# Exploring a nanobody interface with a VbhA antitoxin domain

The target is an antitoxin VbhA domain-containing protein from Pyrodictiaceae, and the binder is a nanobody.

Target: MRPWADPMARGIHPDPAVERAVREVRAVRERIGALLTLARRARAAGRGDEAERILDDFFEGRIGYETARKKLERLAEC

Starting design: QVQLVESGGGLVQPGGSLRLSCAASGIIDSINYAGWYRQAPGKQRELVARSDHRGNTDYADSVKGRFTISRDNDKSTVYLQMNSLKPEDTAVYYCNILAVDRRSFTFDNSWGQGTQVTVSS

The predicted pose of the binder on its target:
């Protein structure tokens, strides 16, 4: 049995802590999705191993989102 | 696709303890976000505890000092240790996990099925 859908999909979140948490989860999903899309492009360009190392750096907290994104964009070009 | 199995709920007396587990299956390298939520009958779901990919944690005011989120990346499992339980902690508890597979460059954001926690004498 599935528990339920994302609460923000219902549009009613009177508790500020719930609203903040849901917004943060959504933002994290969007950032991770963007990095993975770029990594897939880099793999298509033959640079998948390099993209994986950049993602490791990001997920281990060694670099931030903007740095990871720029590095992956460079790999996905050419 | 990541599937989550929650366990550890049950009936407990006030002042007691429970440990909830949320085991992720499927191909994942790491859990990048984990959150525990709860929903009592007739109430909205509320965040109980969360942990990000760096291990930073945050808790609802009503559970601070009593509940602890933790995880074991080797087992792909997230835990919620609940101590000093009160009747107002009675709810269905759900986990939410964002898990990444760096080899396929994919992620899944999944919810568990829920586990009932009941605190009563």
């Amino acid at each position: 049995m599935r528990p339920w859908a994302d609460p923000m999909a219902r549009g009613i979140h009177p508790d500020p802590a719930v609203e903040r948490a849901v917004r943060e989860v959504r933002a994290v999903r969007e950032r991770i999705g963007a990095l993975l899309t770029l990594a897939r492009r880099a793999r298509a360009a033959g640079r998948g191993d390099e993209a994986e190392r950049i993602l490791d750096d990001f997920f281990e907290g060694r670099i931030g989102y903007e740095t990871a994104r720029k590095k992956l964009e460079r790999l996905a070009e050419c | 696709q990541v599937q989550l199995v929650e366990s550890g709920g049950g009936l407990v007396q006030p002042g007691g303890s429970l440990r909830l587990s949320c085991a992720a299956s499927g191909i994942i390298d790491s859990i990048n976000y984990a959150g525990w939520y709860r929903q009592a009958p007739g109430k909205q779901r509320e965040l109980v505890a969360r942990s990000d990919h760096r291990g930073n944690t945050d808790y609802a005011d009503s559970v601070k000092g009593r509940f602890t989120i933790s995880r074991d990346n080797d087992k792909s499992t997230v835990y919620l240790q609940m101590n000093s339980l009160k009747p107002e902690d009675t709810a269905v508890y759900y986990c939410n996990i964002l898990a990444v597979d760096r080899r396929s460059f994919t992620f899944d954001n999944s919810w568990g099925q829920g586990t009932q926690v009941t605190v009563s004498s």

Residues are numbered sequentially along each chain, without an antibody numbering scheme. Every structure and outcome here comes from computation, not from experiment.

The nanobody starts with its CDR3 loop lying across the target's helices. Its Phe105 sits among target residues including Ala39, Arg40, Arg43 and Leu55, while its Phe107 covers target Arg29, Ile32, Gly33 and Leu36. The other loops, CDR1 and CDR2, reach target Phe59, and binder Arg50 and Arg102 form salt bridges with target Glu24 and Asp56, respectively.

Each mutant is built on and compared with the working design, the best so far. Replacements are always in the binder.

## Ser104 to Gly and Phe107 to Met

What happens when CDR3 takes on more flexible residues?

Result: The modelled interaction gets far weaker, and no reliable pose emerges. In the working design, Ser104 only grazes target Arg43, while Phe107 covers the helix around target Ile32. Glycine may loosen the loop, or methionine may fit poorly.

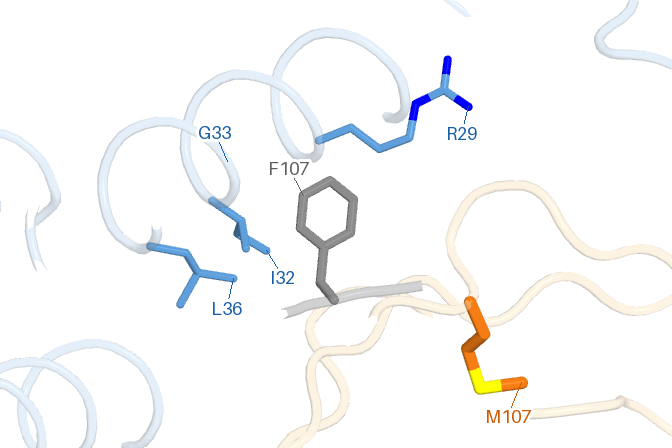
Phe107 to Met, laid onto the earlier pose beside target Arg29, Ile32, Gly33 and Leu36, with the old side chain gray, the new orange and the target's residues blue. Here and below, any dashes link polar atoms that lie close in one sampled model; the text follows the consensus of the predictions, so the two can differ.

## His53 to Leu and Ser104 to Asp

How do a hydrophobic residue in CDR2 and an acid in CDR3 fare?

Result: The modelled interaction stays about level, so neither replacement is kept. His53 rests against target Phe59, whereas leucine only brushes target Phe58. Aspartate, like serine, hardly reaches target Arg43, so the opposite charges form no salt bridge.

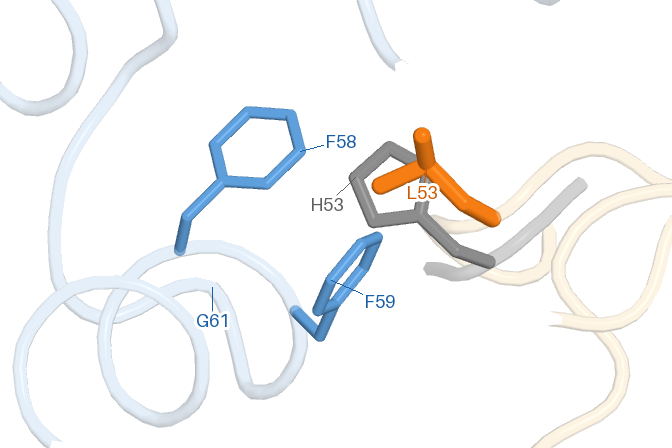
His53 to Leu, with target Phe58, Phe59 and Gly61.

## Asn32 to Trp and Asn109 to Ile

What if two asparagines, in CDR1 and CDR3, become hydrophobic?

Result: The modelled interaction gets stronger, and both replacements enter the working design. Where Asn32 meets only target Phe59, tryptophan also reaches target Ile32, Leu55 and Phe58. Ile109 gives up a hydrogen bond to target Arg29 but lies against it and target Pro3.

The pose shifts, letting binder His53 hydrogen-bond to the backbone of target Phe58 and separating binder Asp58 from target Arg20. Better hydrophobic burial may explain the gain.

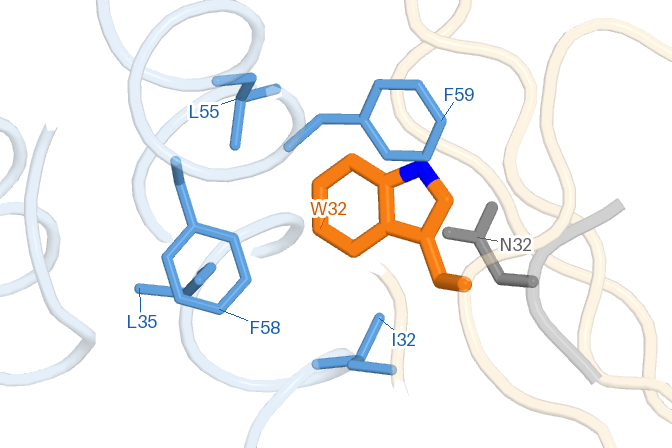
Asn32 to Trp, with target Ile32, Leu55, Phe58 and Phe59.

## Arg103 to Ser and Phe105 to Leu

Do smaller side chains suit this stretch of CDR3?

Result: The modelled interaction weakens sharply, leaving no dependable pose. In the working design, these residues make backbone hydrogen bonds with target Arg43 and Arg40, and the Phe105 ring fills the space between two target helices. Leucine may fill it less well, though serine could also contribute.

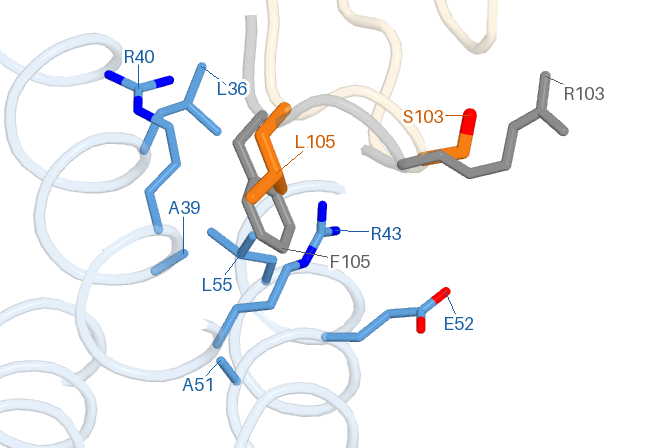
Phe105 to Leu and Arg103 to Ser, with target Ala39, Arg40, Arg43 and Leu55.

## Trp32 to Met, Tyr33 to Ile and Leu98 to Tyr

What follows when CDR1 loses two aromatics and CDR3 gains one?

Result: A much weaker modelled interaction follows, with no trustworthy pose. Trp32 normally covers the patch around target Phe59, Tyr33 meets target Val28, and Leu98 touches target Arg29 and Ile32. Tyrosine might crowd that last site, but the cause is unresolved.

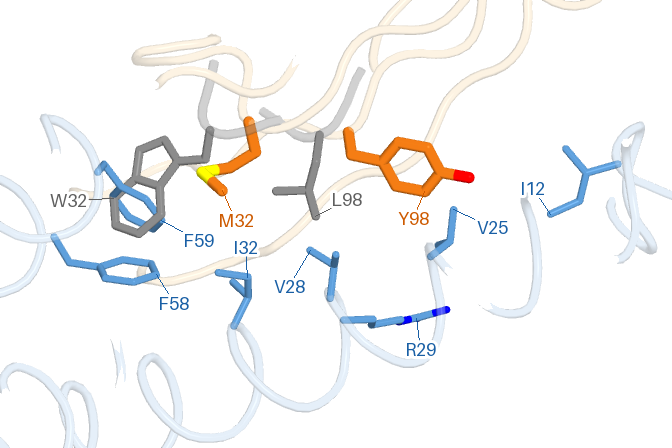
Trp32 to Met and Leu98 to Tyr, with target Val28, Arg29, Ile32 and Phe59.

## Leu98 to Val and Arg103 to Lys

Do two conservative replacements in CDR3 matter?

Result: The modelled interaction strengthens, and both are carried forward. Valine keeps leucine's contact with target Ile32 but releases target Arg29. In a shifted pose, lysine trades arginine's backbone hydrogen bond with target Arg43 for a salt bridge with target Glu52. That charge pairing plausibly helps, as might the trimmed side chain at 98.

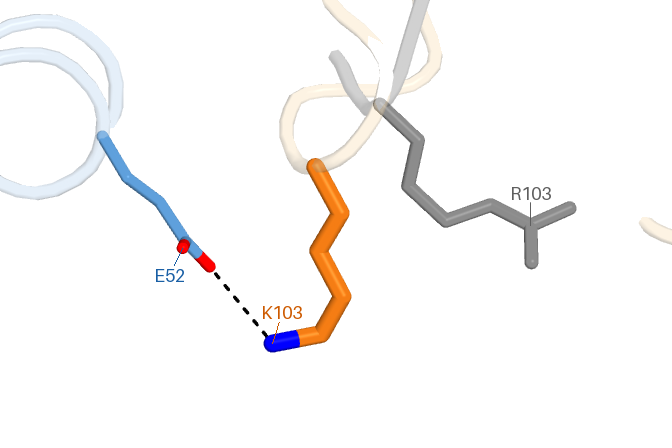
Arg103 to Lys, with target Glu52.

## Arg50 to Tyr, Arg54 to Glu and Phe105 to Tyr

What comes of replacing two CDR2 arginines and adding a hydroxyl in CDR3?

Result: The modelled interaction becomes far weaker, and no credible pose is found. Tyrosine cannot reproduce Arg50's salt bridge with target Glu24, and glutamate reverses the charge beside target Gly61. The hydroxyl at 105 may also fit badly near target Ala39 and Leu55.

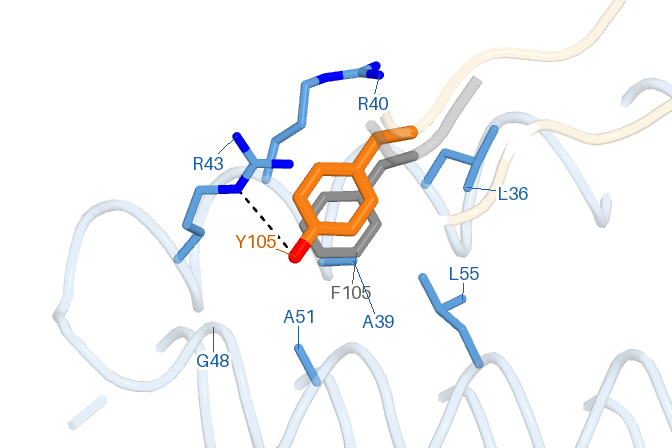
Phe105 to Tyr, with target Ala39, Arg40, Arg43 and Leu55.

## Asp58 to Glu and Phe107 to Val

How does a longer CDR2 acid combine with a smaller CDR3 hydrophobe?

Result: The modelled interaction gets weaker. Glu58 gains a salt bridge with target Arg20, where aspartate has no steady partner, and valine touches target Arg29, Ile32 and Leu36 as phenylalanine does. However, the pose moves and binder His53 loses its hold on target Phe58, which may outweigh the new bridge.

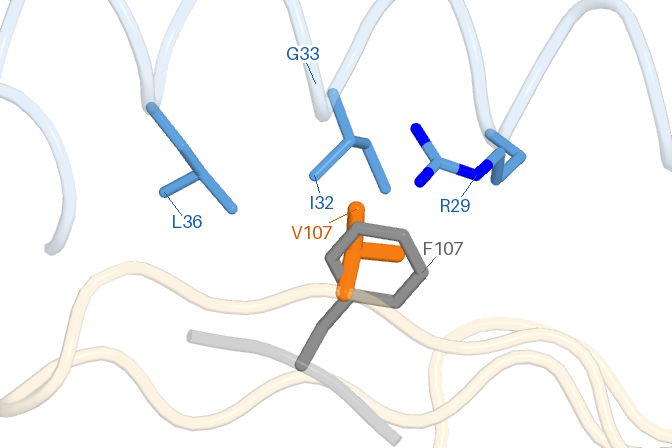
Phe107 to Val, with target Arg29, Ile32, Gly33 and Leu36.

## Tyr33 to Asn, Val100 to Gly and Phe105 to Tyr

What happens when three packing residues become less hydrophobic?

Result: The modelled interaction is much weaker, with no convincing pose. Asparagine and glycine probably give up the packing of Tyr33 on target Val28 and Val100 on target Leu36. Tyr105 again accompanies a steep decline, though not alone.

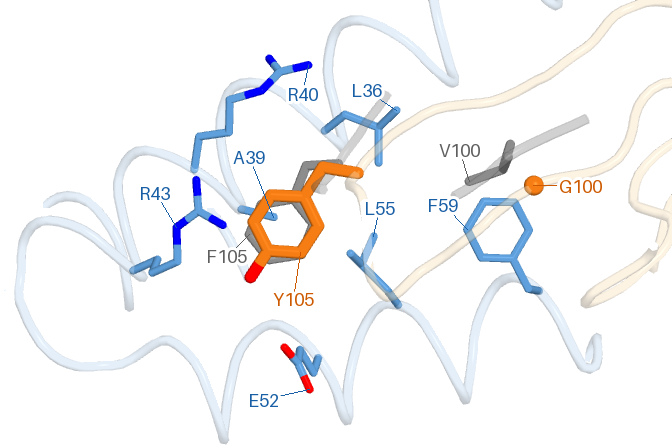
Phe105 to Tyr and Val100 to Gly, with target Leu36, Arg40, Leu55 and Phe59.

## Ile31 to Val, His53 to Lys and Lys103 to Tyr

How does the design respond to a replacement in each loop?

Result: The modelled interaction weakens greatly, and the pose becomes uncertain. Ile31 only skims target Phe59, so the other replacements seem likelier causes. Lys53 may disturb histidine's fit against target Phe58 and Phe59, and Tyr103 cannot form the salt bridge with target Glu52.

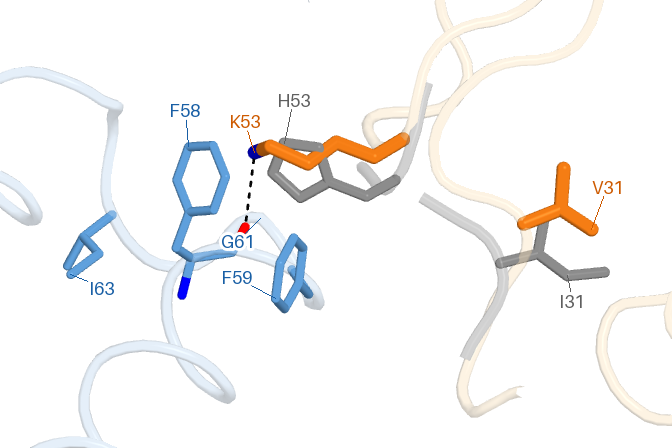
His53 to Lys and Ile31 to Val, with target Phe58, Phe59 and Gly61.

## Ser104 to Thr and Phe105 to Leu

What do branched side chains do at these neighboring CDR3 positions?

Result: The modelled interaction gets far weaker. Threonine, like serine, just grazes target Arg43. Leucine keeps the backbone hydrogen bond to target Arg40 and picks up target Leu36, but loses target Glu52 and Leu55. Binder Lys103 also loses its salt bridge. Spanning both helices appears to take the larger ring.

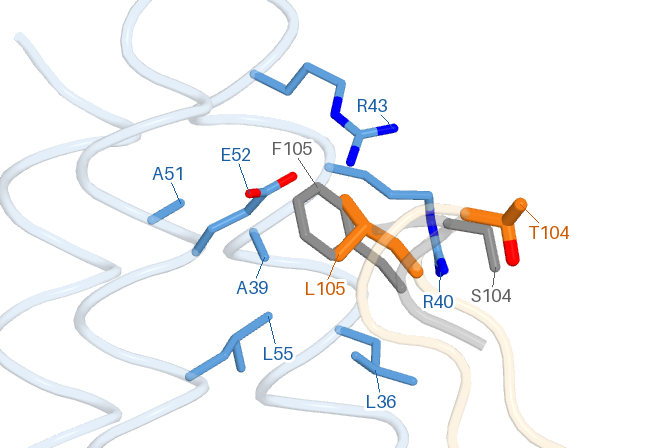
Phe105 to Leu and Ser104 to Thr, with target Leu36, Arg40, Glu52 and Leu55.

## Ser104 to Thr and Phe107 to Val

What if the same threonine is paired with valine at 107?

Result: Here the modelled interaction gets weaker. Both positions keep their target neighbors, yet the pose shifts and binder His53 leaves target Phe58 and Phe59. Both Val107 mutants displace His53, suggesting that valine changes how the whole nanobody sits.

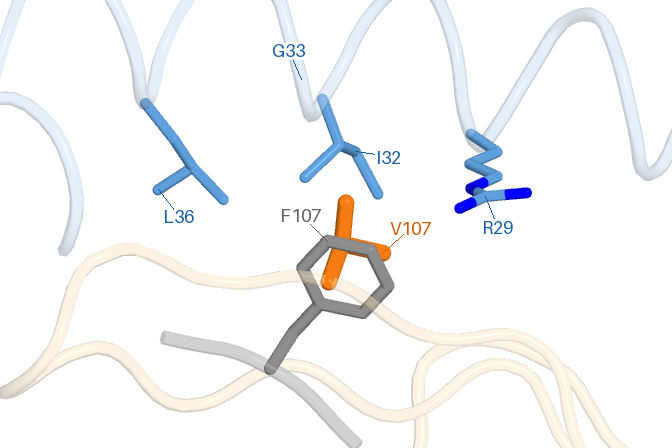
Phe107 to Val, with target Arg29, Ile32, Gly33 and Leu36.

## Trp32 to Ala, Ser104 to Arg and Phe107 to Gln

What is the effect of removing two aromatic rings and adding a positive charge?

Result: A stronger modelled interaction emerges, and all three replacements join the working design. Gln107 retains phenylalanine's packing on target Arg29, Ile32 and Leu36 and adds a hydrogen bond to the backbone of target Arg29. Ala32 loses target Phe58 but still meets target Ile32 and Phe59, while Arg104 only brushes target Arg40 and Arg43.

As the pose adjusts, binder Val100 reaches target Phe59 and binder Phe105 reaches target Ala51. The new hydrogen bond or this reseating may explain the gain.

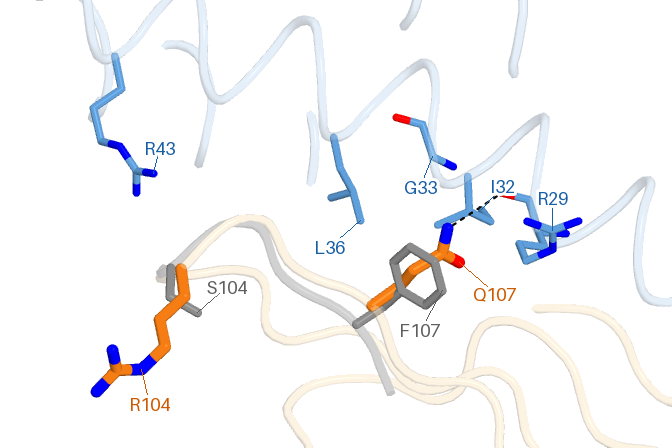
Phe107 to Gln and Ser104 to Arg, with target Arg29, Ile32, Leu36 and Arg43.

## Arg54 to Ile and Arg102 to Tyr

How do uncharged residues compare with these CDR2 and CDR3 arginines?

Result: The modelled interaction weakens. Isoleucine loses Arg54's hydrogen bond to the backbone of target Gly61. Tyr102 keeps the packing on target Leu55, Asp56 and Phe59 and adds target Glu52, but the salt bridges from binder positions 102 and 103 both vanish. This acidic face seems to prefer positive partners.

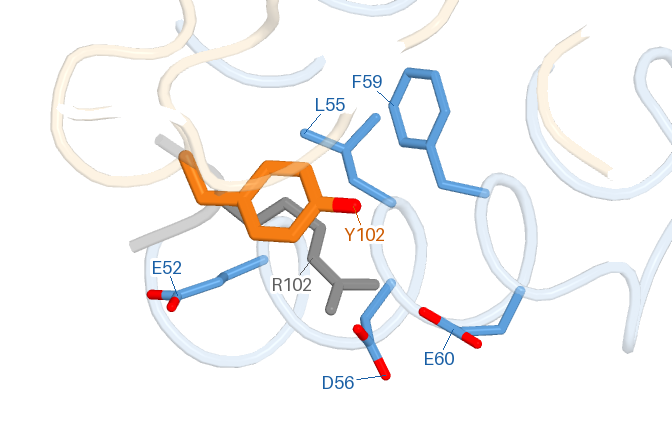
Arg102 to Tyr, with target Glu52, Leu55, Asp56 and Phe59.

## His53 to Arg and Gln107 to Asn

What happens when one hydrogen-bonding side chain lengthens and another shortens?

Result: The modelled interaction hardly changes, and the working design stays. Arg53 keeps the hydrogen bond to target Phe58's backbone and adds one to target Ile63's, but leaves target Phe59. Asn107 still hydrogen-bonds to target Arg29 without packing against it, and binder Lys103 loses its salt bridge. Gains and losses may cancel.

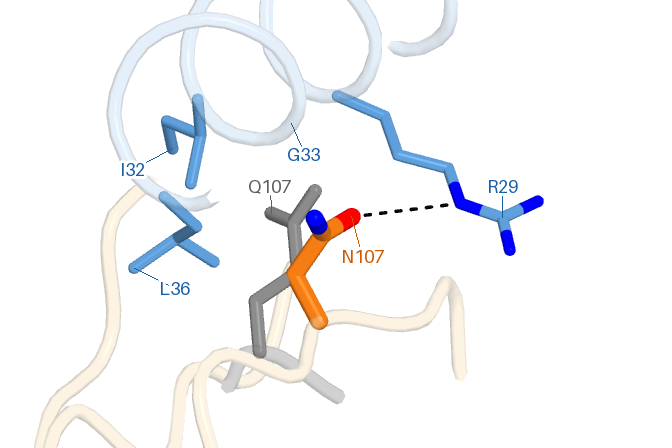
Gln107 to Asn, with target Arg29, Ile32, Gly33 and Leu36.

## Tyr33 to Phe and Val100 to Asn

What if CDR1 loses a hydroxyl while CDR3 gains an amide?

Result: The modelled interaction becomes far weaker, without a reliable pose. Phenylalanine should be able to mimic Tyr33's packing on target Val25 and Val28. Polar asparagine looks less suited to Val100's place against target Leu36 and Phe59, although the lost hydroxyl could also matter.

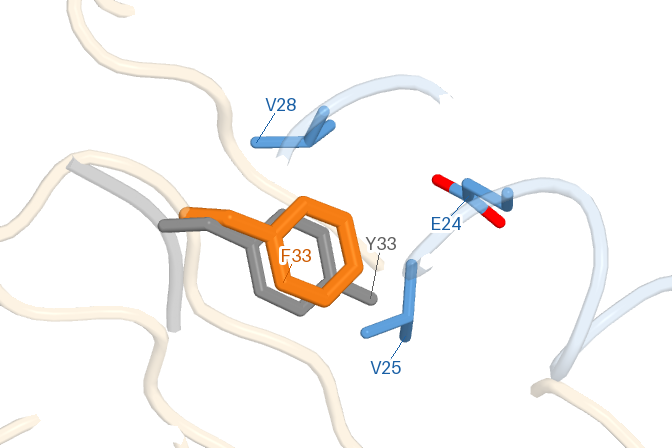
Tyr33 to Phe, with target Glu24, Val25 and Val28.

## The best design and what the target wants

The best design carries Ala32, Val98, Lys103, Arg104, Gln107 and Ile109. Its modelled interaction is far stronger than the starting design's, and its interface is predicted with moderate confidence.

Final design: QVQLVESGGGLVQPGGSLRLSCAASGIIDSIAYAGWYRQAPGKQRELVARSDHRGNTDYADSVKGRFTISRDNDKSTVYLQMNSLKPEDTAVYYCNIVAVDRKRFTQDISWGQGTQVTVSS

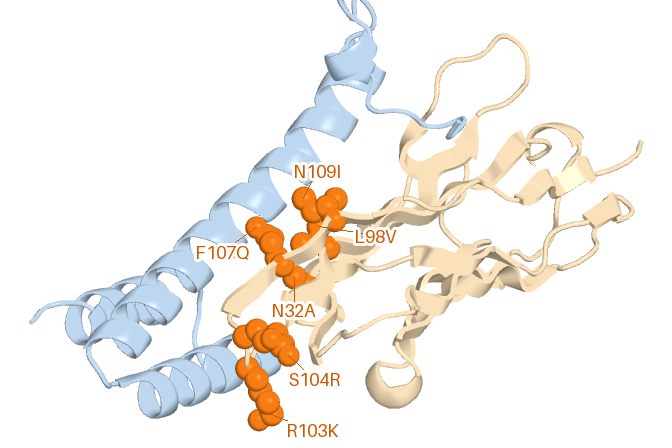
The final complex, with the target pale blue, the binder pale orange and side chains that differ from the start as orange spheres.

Because replacements came in groups, preferences at single positions are inferences. The predictions favor phenylalanine at binder position 105, spanning the helices that carry target Arg40 and Leu55. They also favor keeping binder Tyr33 and Val100 on the hydrophobic surface from target Val25 to Leu36, with valine at 98 and isoleucine at 109 alongside. Position 32 needs no large ring, and position 107 suits an amide that both packs and hydrogen-bonds.

Around this core, the predictions favor positive charges at binder positions 50, 102 and 103, facing target Glu24, Asp56 and Glu52, respectively. Binder His53 and Arg54 supply hydrogen bonds to the target backbone at Phe58 and Gly61. They argue against leucine or tyrosine at 105, valine at 107, glycine or asparagine at 100, and removing the charges that meet the target's acidic residues.